# Single changes to an antibody Fv against serine acetyltransferase

The target was serine acetyltransferase from Enterococcus columbae, possibly a single domain of it: MTLIQKVQLLLYKGLNNYYNRILHGIEIPLCTEIGVGLRLVHMNGIVINKDALIGENFTIFQQVTIGAVQGKAGAPIIGDNVYIGAGAKILGNIKVGNNVKIGANTVVTKDVLDGVTVVGINQIL

The starting Fv, numbered sequentially along each chain, was: VH: QVQLQQSGTELKKPGASVKISCKATGYTSRRDIYEWIKQRPGHGLEWIGEILPSTGNTNYNENFKGKATFTANTSSNTVYMQLSSLTSEDSAVYYCARSHFTKKEEYWGQGTLVTVSA VL: DIVMTQSQKFMSTSVGDRVSVTCKASQNIGNSLAWYQEKPGQSPKTLIYSANKRFSGVPDRFTGSASGTDFTLTITNVQSEDLAEYFCQQTASDPKTFGGGTKLEIK

Backbone model:
């Protein structure tokens, strides 16, 4: 990406950030390491911690948080080909494996094995 | 192509501490996880824990909490394990291993012998 | 903790034979299993990762397979240099526990 394209992107983000302040919060820091093939299905209410590591072909819906836990070190590490349903919260020093599917409104605070599907409201912690 | 060079043999007295280094050469990734493994004759291999230097994430085997502490220097591609309050049960070969979280490729260091004797 | 059981502590075989080293997980670990080879006087080397994927430079005669919680390392056309101890390790959850090992003798 050229310098001109980077400046245009920053100006565009600045204008959209102002427009979206009241209705939507989209916080994906530019320094966040996300693999190729990121797919944002609905771009509102998405918050990703700068220290999260996210693999390739990541699909994410609206109102998703990928964050650290207050007072604890570490942010989530997420594998390749992961699907995150609307409203899901992936929190803390946890590992989410390759090919995982996380259902809508699911709260994930423990490691998830490769290939597993997790549904939040039916999960007993 | 990827190699892990560990620090040399350590001879220690009970109650002392030791710090073992593990330096990576070749290509590295922010998704590289470094693990520490203990090997004693007759006791097999024990996973001590892991560190992800890029984020500072650490996870310890409960049996080694308070015994082992991991640190990293990302500018030198070196991770460290400190073992405290050494006893004869800490006498072992200690390995570091590096794996890529998504690609799962793993490489082992040559091992570091720690001997604790009065 | 997930217990990894290698019930065969010792195995003996001959050059050219086929041998299978087994490893059983105490719970579902998916394909999050690795196989290591430790030759006398050497550090462990990775043979198989993700249950069935060969590490770079590992000969085709080493094959990993899985059925539920049962995992198998199969060595075909055994060579004299395959004299080693073989370990499985689950990598699904912490602590990433190891099997007890299987020593393969070549006669």
């Amino acid at each position: 990406m050229t310098l001109i394209q980077k400046v245009q992107l920053l100006l565009y983000k600045g204008l959209n950030n102002y427009y979206n302040r009241i209705l939507h919060g989209i916080e994906i820091p530019l320094c966040t390491e996300i693999g190729v093939g990121l797919r944002l299905v609905h771009m509102n209410g998405i918050v990703i911690n700068k220290d999260a590591l996210i693999g390739e072909n990541f699909t994410i819906f609206q109102q998703v948080t990928i964050g650290a836990v207050q007072g604890k070190a570490g942010a989530p590490i997420i594998g390749d080909n992961v699907y995150i349903g609307a409203g899901a919260k992936i929190l803390g020093n946890i590992k989410v494996g390759n090919n995982v599917k996380i259902g809508a409104n699911t709260v994930v605070t423990k490691d998830v094995l490769d290939g597993v599907t997790v549904v939040g409201i039916n999960q007993i912690l | 192509q990827v190699q892990l060079q560990q620090s040399g043999t350590e001879l220690k007295k009970p109650g002392a501490s030791v710090k073992i280094s593990c330096k990576a050469t070749g290509y590295t990734s922010r998704r590289d996880i470094y693990e520490w493994i203990k090997q004693r004759p007759g006791h097999g291999l024990e996973w001590i824990g892991e560190i992800l230097p890029s984020t500072g994430n650490t996870n310890y085997n409960e049996n080694f909490k308070g015994k082992a502490t991991f640190t990293a220097n990302t500018s030198s591609n070196t991770v460290y394990m400190q073992l405290s309050s050494l006893t004869s049960e800490d006498s072992a070969v200690y390995y570091c291993a590096r794996s890529h979280f998504t690609k799962k490729e793993e490489y082992w260091g040559q091992g570091t012998l720690v001997t604790v004797s009065a | 903790d997930i217990v990894m059981t290698q019930s065969q502590k010792f195995m003996s075989t001959s050059v050219g034979d086929r041998v299978s080293v087994t490893c059983k997980a105490s719970q579902n670990i998916g394909n999050s299993l690795a196989w290591y080879q430790e030759k006398p006087g050497q550090s462990p080397k990775t043979l198989i990762y993700s249950a069935n994927k060969r590490f770079s430079g590992v000969p085709d005669r080493f094959t990993g397979s899985a059925s539920g919680t049962d995992f198998t390392l199969t060595i075909t056309n055994v060579q004299s240099e395959d004299l080693a101890e073989y370990f499985c390790q689950q990598t699904a959850s912490d602590p990433k526990t190891f099997g007890g090992g299987t020593k393969l003798e070549i006669k």

All structures and binding outcomes here were predicted by computation, and none was measured in the lab.

## Trial 1: heavy K104H

Heavy Lys104 in CDR-H3, which formed a salt bridge with target Asp114, was changed to histidine. Predicted affinity fell sharply, so the starting design remained the running best. His104 found no steady partner, and new contacts at heavy Phe101 and Thr102 did not compensate. Histidine is shorter than lysine and mostly neutral, so it probably lacked both the reach and the charge to pair with the aspartate.

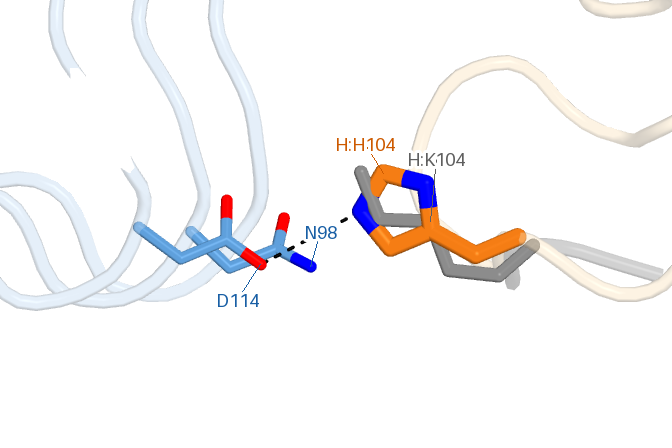
Heavy K104H with target Asn98 and Asp114, showing the old side chain in gray, the new one in orange and target residues in blue. Here and below, any dashes link polar atoms that lie close in one sampled model; the discussion ignores those that don't recur across predictions.

## Trial 2: heavy L52Y

Tyrosine replaced heavy Leu52, a CDR-H2 residue that only grazed target Leu53 and Ile77. Predicted affinity was about the same, and leucine stayed. Tyr52 rested against both residues, while heavy Phe101 gained contact with target Leu53 and Ile54 but lost it with Lys95. The larger ring may have rearranged the packing without improving it overall.

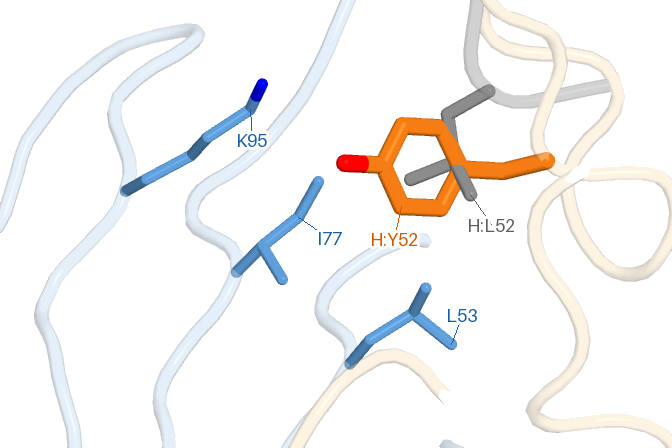
Heavy L52Y with target Leu53, Ile77 and Lys95.

## Trial 3: heavy N59Y

Heavy Asn59 in CDR-H2, hydrogen-bonded to target Asn93, became tyrosine. The calculation disfavored the change, and it was dropped. Tyr59 still bonded to Asn93 and also lay against it and target Ile77 and Lys95. These contacts did not explain the loss, though fitting a large ring here may have carried a cost.

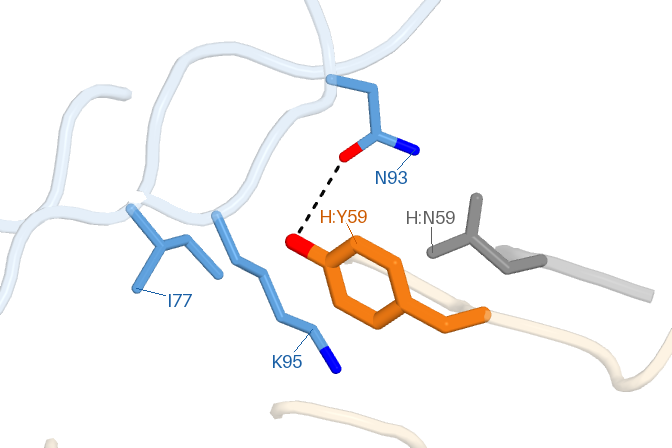
Heavy N59Y beside target Ile77, Asn93 and Lys95.

## Trial 4: heavy R30Y

Heavy Arg30 in CDR-H1 lay against target Glu33 and Leu53 and formed a salt bridge with the glutamate. With tyrosine there, the design was predicted to bind more weakly, so arginine stayed. Tyr30 preserved the packing but not the salt bridge, suggesting that the positive charge mattered.

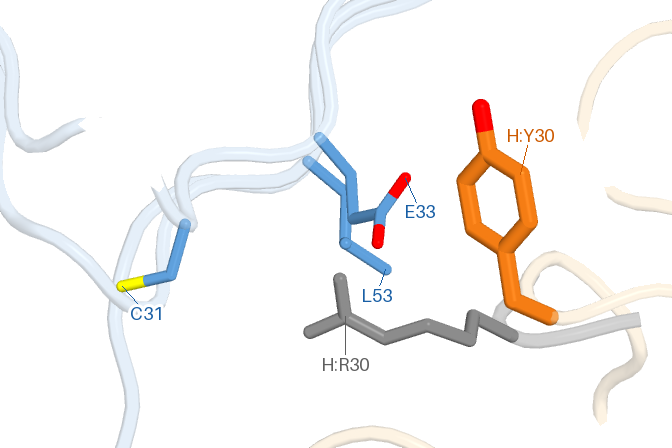
Heavy R30Y with target Cys31, Glu33 and Leu53.

## Trial 5: heavy E50Y

Heavy Glu50 in CDR-H2, the salt-bridge partner of target Lys95, was changed to tyrosine. The modelled interface deteriorated, and the running best stood. Tyr50 made only glancing contact with target Asn93 and Lys95. From this trial alone, either the lost charge or the added bulk could have been responsible.

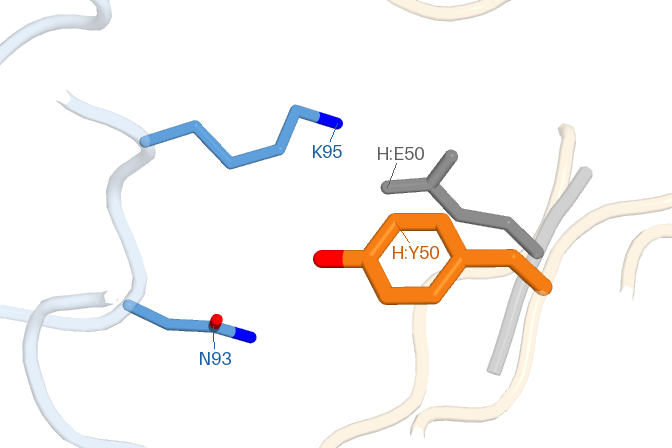
Heavy E50Y near target Asn93 and Lys95.

## Trial 6: heavy T102H

Heavy Thr102 in CDR-H3 sat against target Gly79 and Asp80, with its backbone hydrogen-bonded to target Asn98. Histidine in its place was strongly disfavored by the calculation and was discarded. His102 kept those contacts, reached target Gly55 and bonded to the backbone of target Ile78, so the contacts did not account for the drop. Possibly a rigid ring fitted poorly so close to the target's backbone.

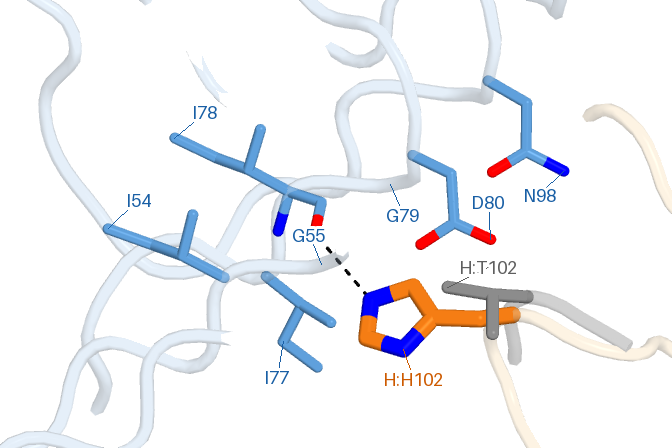
Heavy T102H among target Gly55, Ile78, Gly79, Asp80 and Asn98.

## Trial 7: heavy E50Q

Heavy Glu50, paired with target Lys95, was changed to glutamine, which has a similar shape but no charge. Predicted affinity hardly moved, and glutamate was retained. Gln50 lost the salt bridge and only brushed the lysine. The charge pair therefore seemed dispensable, making bulk the likelier cause of the tyrosine result in trial 5.

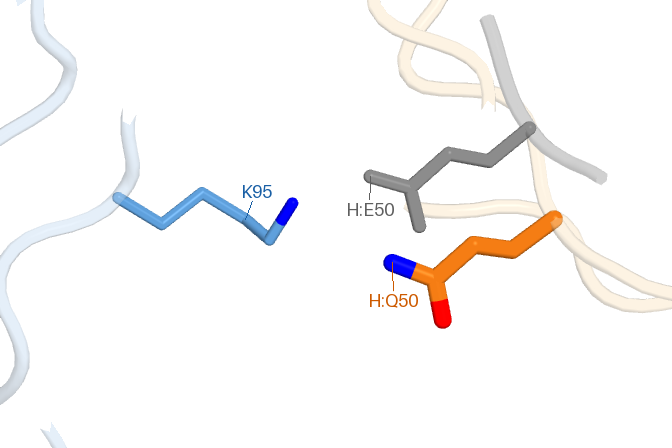
Heavy E50Q with target Lys95.

## Trial 8: heavy I33D

Aspartate replaced heavy Ile33, a CDR-H1 residue in marginal contact with target Lys95. Predicted affinity was lower, so isoleucine stayed. Asp33 formed a salt bridge with the lysine, while target Asn93 lost its hydrogen bond to heavy Asn57 and bonded to heavy Thr55. Since heavy Glu50 already paired with that lysine, another carboxylate may not have repaid the cost of shedding its water.

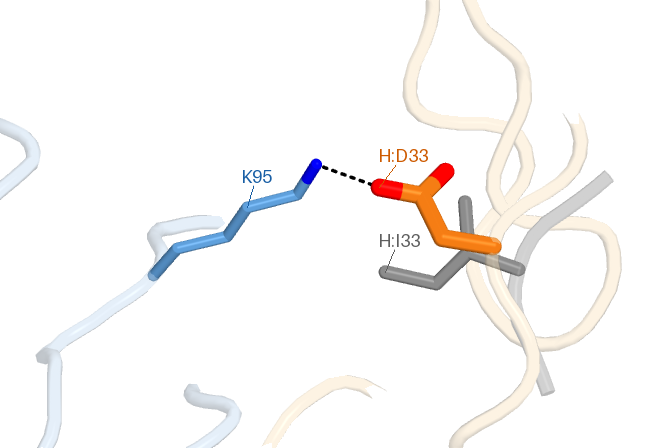
Heavy I33D beside target Lys95.

## Trial 9: heavy N57E

Heavy Asn57 in CDR-H2 nestled against target Gly74 and Asn93 and hydrogen-bonded to both Asn93 and the backbone of target Ala75. With glutamate substituted, predicted affinity fell, and the change was dropped. Glu57 kept only the packing against Asn93. Asparagine's short amide can donate hydrogen bonds, which a carboxylate cannot, and that probably suited these target loops.

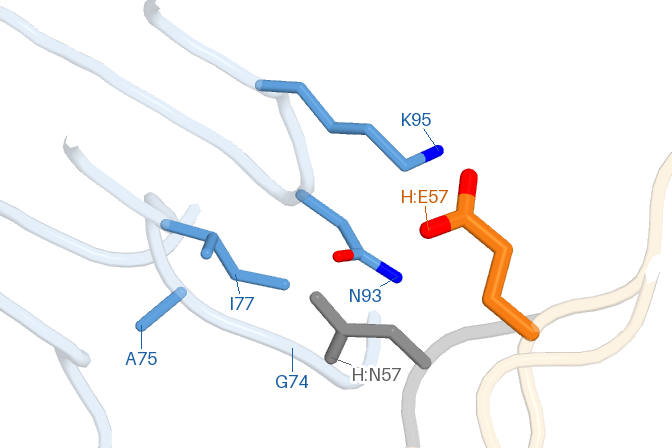
Heavy N57E with target Gly74, Ala75, Ile77, Asn93 and Lys95.

## Trial 10: heavy R31F

Heavy Arg31 in CDR-H1 formed a salt bridge with target Glu33 and a hydrogen bond to the backbone of target Ile54. With phenylalanine there, the design was predicted to bind more tightly and became the running best. Phe31 gave up both polar contacts and settled onto target Leu53, Ile54, Gly55 and Ile77. Covering this nonpolar patch was probably worth more than the lost bonds, especially as heavy Arg30 could still pair with Glu33.

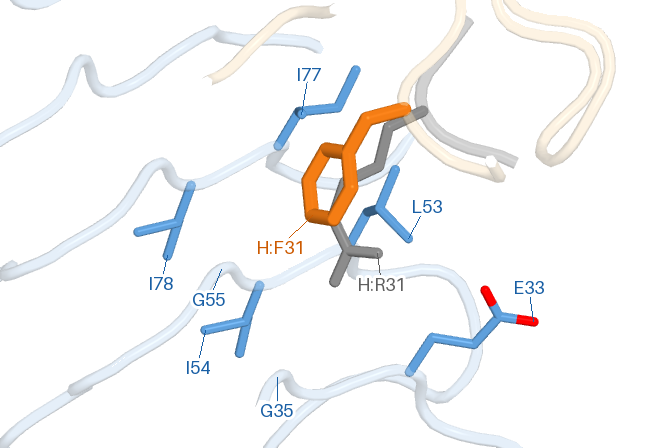
Heavy R31F among target Glu33, Leu53, Ile54, Gly55 and Ile77.

## Trial 11: heavy T102R

In the design now carrying R31F, arginine replaced heavy Thr102, which contacted target Gly79, Asp80 and Asn98. Predicted affinity was essentially unchanged, and threonine stayed. Arg102 kept those contacts, reached target Gly55 and formed a salt bridge with Asp80, while heavy Phe101 lost touch with Gly79. Gains and losses may have cancelled. Tolerance of a long, flexible side chain suggested that histidine's problem had been shape more than size.

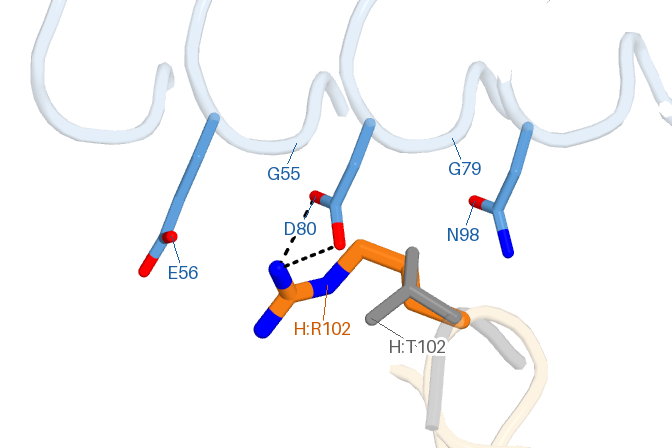
Heavy T102R with target Gly55, Glu56, Gly79, Asp80 and Asn98.

## Trial 12: heavy N59I

Heavy Asn59, with its hydrogen bond to target Asn93, was changed to isoleucine. The calculation showed no real preference, so asparagine remained. Ile59 only skimmed target Asn93 and Lys95. Nearby, heavy Leu52 gained contact with target Leu53, and heavy Asn57 lost its bond to target Ala75. The hydrogen bond at heavy position 59 thus seemed not to be decisive: isoleucine lost it at no net cost, whereas tyrosine had kept it and been disfavored.

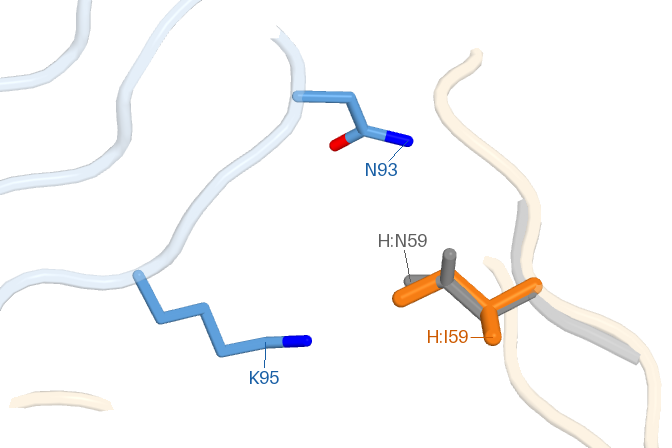
Heavy N59I near target Asn93 and Lys95.

## Trial 13: heavy K104Y

Tyrosine took the place of heavy Lys104, the salt-bridge partner of target Asp114. This variant was predicted to bind more weakly than the running best and was set aside. Tyr104 reached the aspartate, but with a hydrogen bond only. Together with the histidine result, this pointed to a need for positive charge here.

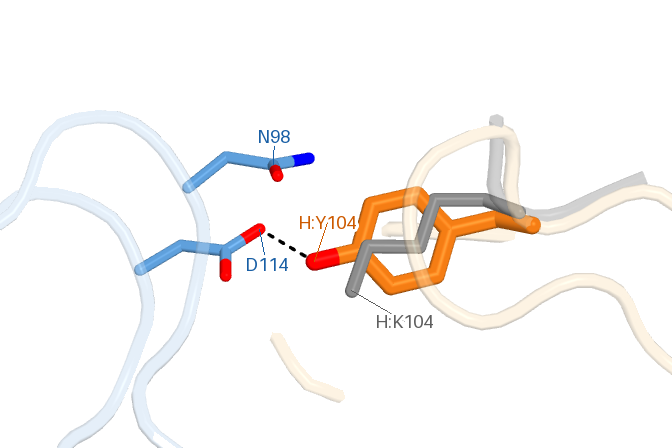
Heavy K104Y with target Asn98 and Asp114.

## Trial 14: heavy F31L

Heavy Phe31, which covered target Leu53, Ile54, Gly55 and Ile77, became leucine. The modelled interface deteriorated, and phenylalanine was kept. Leu31 held on to target Leu53 alone. Being hydrophobic was apparently not enough, and the broad ring was probably needed to span the patch.

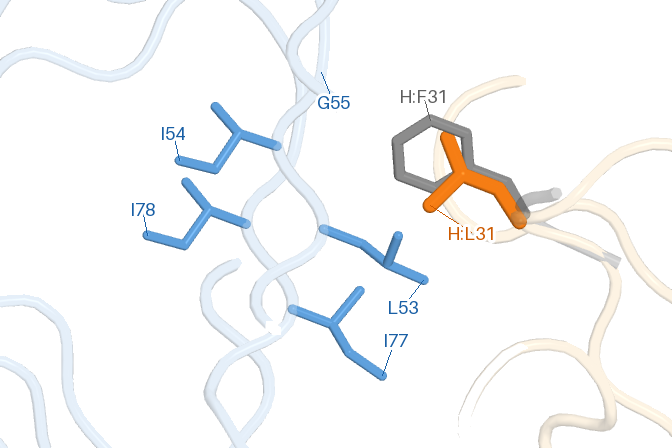
Heavy F31L beside target Leu53, Ile54, Gly55, Ile77 and Ile78.

## Trial 15: heavy S54N

Heavy Ser54 in CDR-H2, in faint contact with target Leu53, was changed to asparagine. Predicted affinity held about level, leaving the running best as it was. Asn54 formed a hydrogen bond with target Glu33, which may have been worth little more than the bonds to water it replaced.

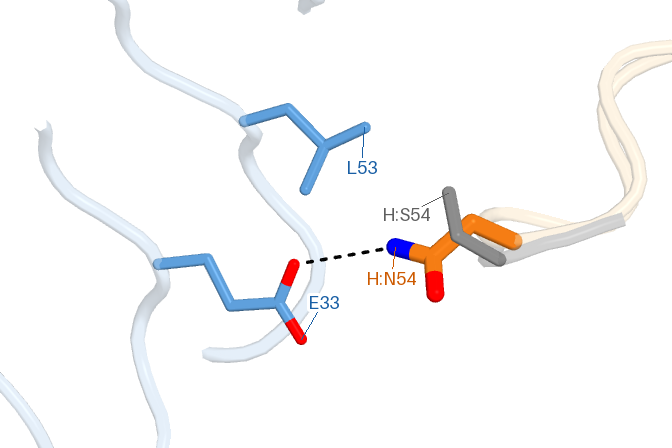
Heavy S54N with target Glu33 and Leu53.

## Trial 16: heavy S54G

Glycine replaced heavy Ser54, removing the side chain that grazed target Leu53. Predicted affinity rose, and this design became the running best. Gly54 only brushed target Asp51 and Leu53, while heavy Asn57 regained the contact with target Gly74 seen in the starting design. Glycine's own contacts did not explain the gain. It allows backbone angles that other residues resist, so it may have let CDR-H2 settle more comfortably against the target.

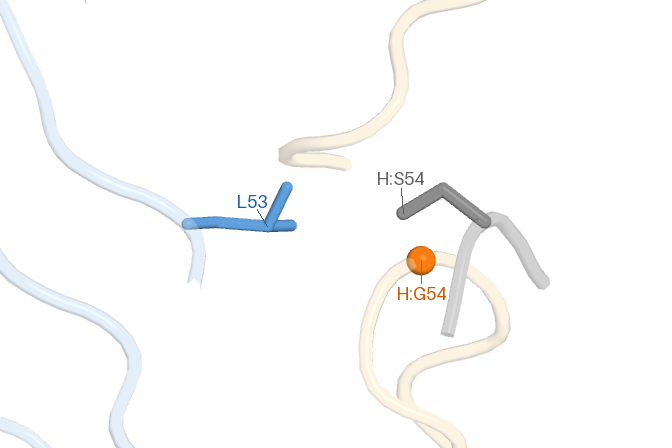
Heavy S54G near target Leu53.

## The overall best design

The best design carried heavy R31F+S54G, with the light chain unchanged. It was predicted to bind far more tightly than the start, and its interface was modelled with confidence.

Its sequence was: VH: QVQLQQSGTELKKPGASVKISCKATGYTSRFDIYEWIKQRPGHGLEWIGEILPGTGNTNYNENFKGKATFTANTSSNTVYMQLSSLTSEDSAVYYCARSHFTKKEEYWGQGTLVTVSA VL: DIVMTQSQKFMSTSVGDRVSVTCKASQNIGNSLAWYQEKPGQSPKTLIYSANKRFSGVPDRFTGSASGTDFTLTITNVQSEDLAEYFCQQTASDPKTFGGGTKLEIK

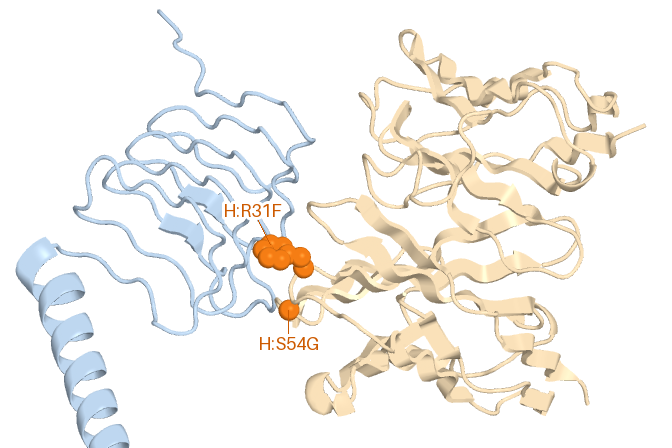
The whole final complex, with the target in pale blue, the binder in pale orange and the changed positions, heavy R31F+S54G, as orange spheres.

## What this target wants from a binder

The site consisted of target loops, contacted mainly by the heavy chain. The predictions favored a broad aromatic ring at heavy position 31 over target Leu53, Ile54, Gly55 and Ile77, and glycine at heavy position 54. They also favored long, positive side chains at heavy positions 30 and 104, facing target Glu33 and Asp114 respectively, and a short amide at heavy position 57 for target Ala75 and Asn93. Heavy Phe101 lay across target Ile77, Ile78, Gly79, Lys95 and Val96, and light Ala92 met target Leu113, although neither position was varied.

The calculation disfavored the rings tried at heavy positions 50, 59 and 102, where glutamine, isoleucine and arginine, respectively, were tolerated. It also disfavored new acidic residues at heavy positions 33 and 57, leucine in place of the ring at 31, and loss of the positive charge at 30 or 104. Extra hydrogen bonds and salt bridges did not by themselves raise predicted affinity. The predicted gains appeared to come from covering the nonpolar patch and, less certainly, from freeing the CDR-H2 backbone.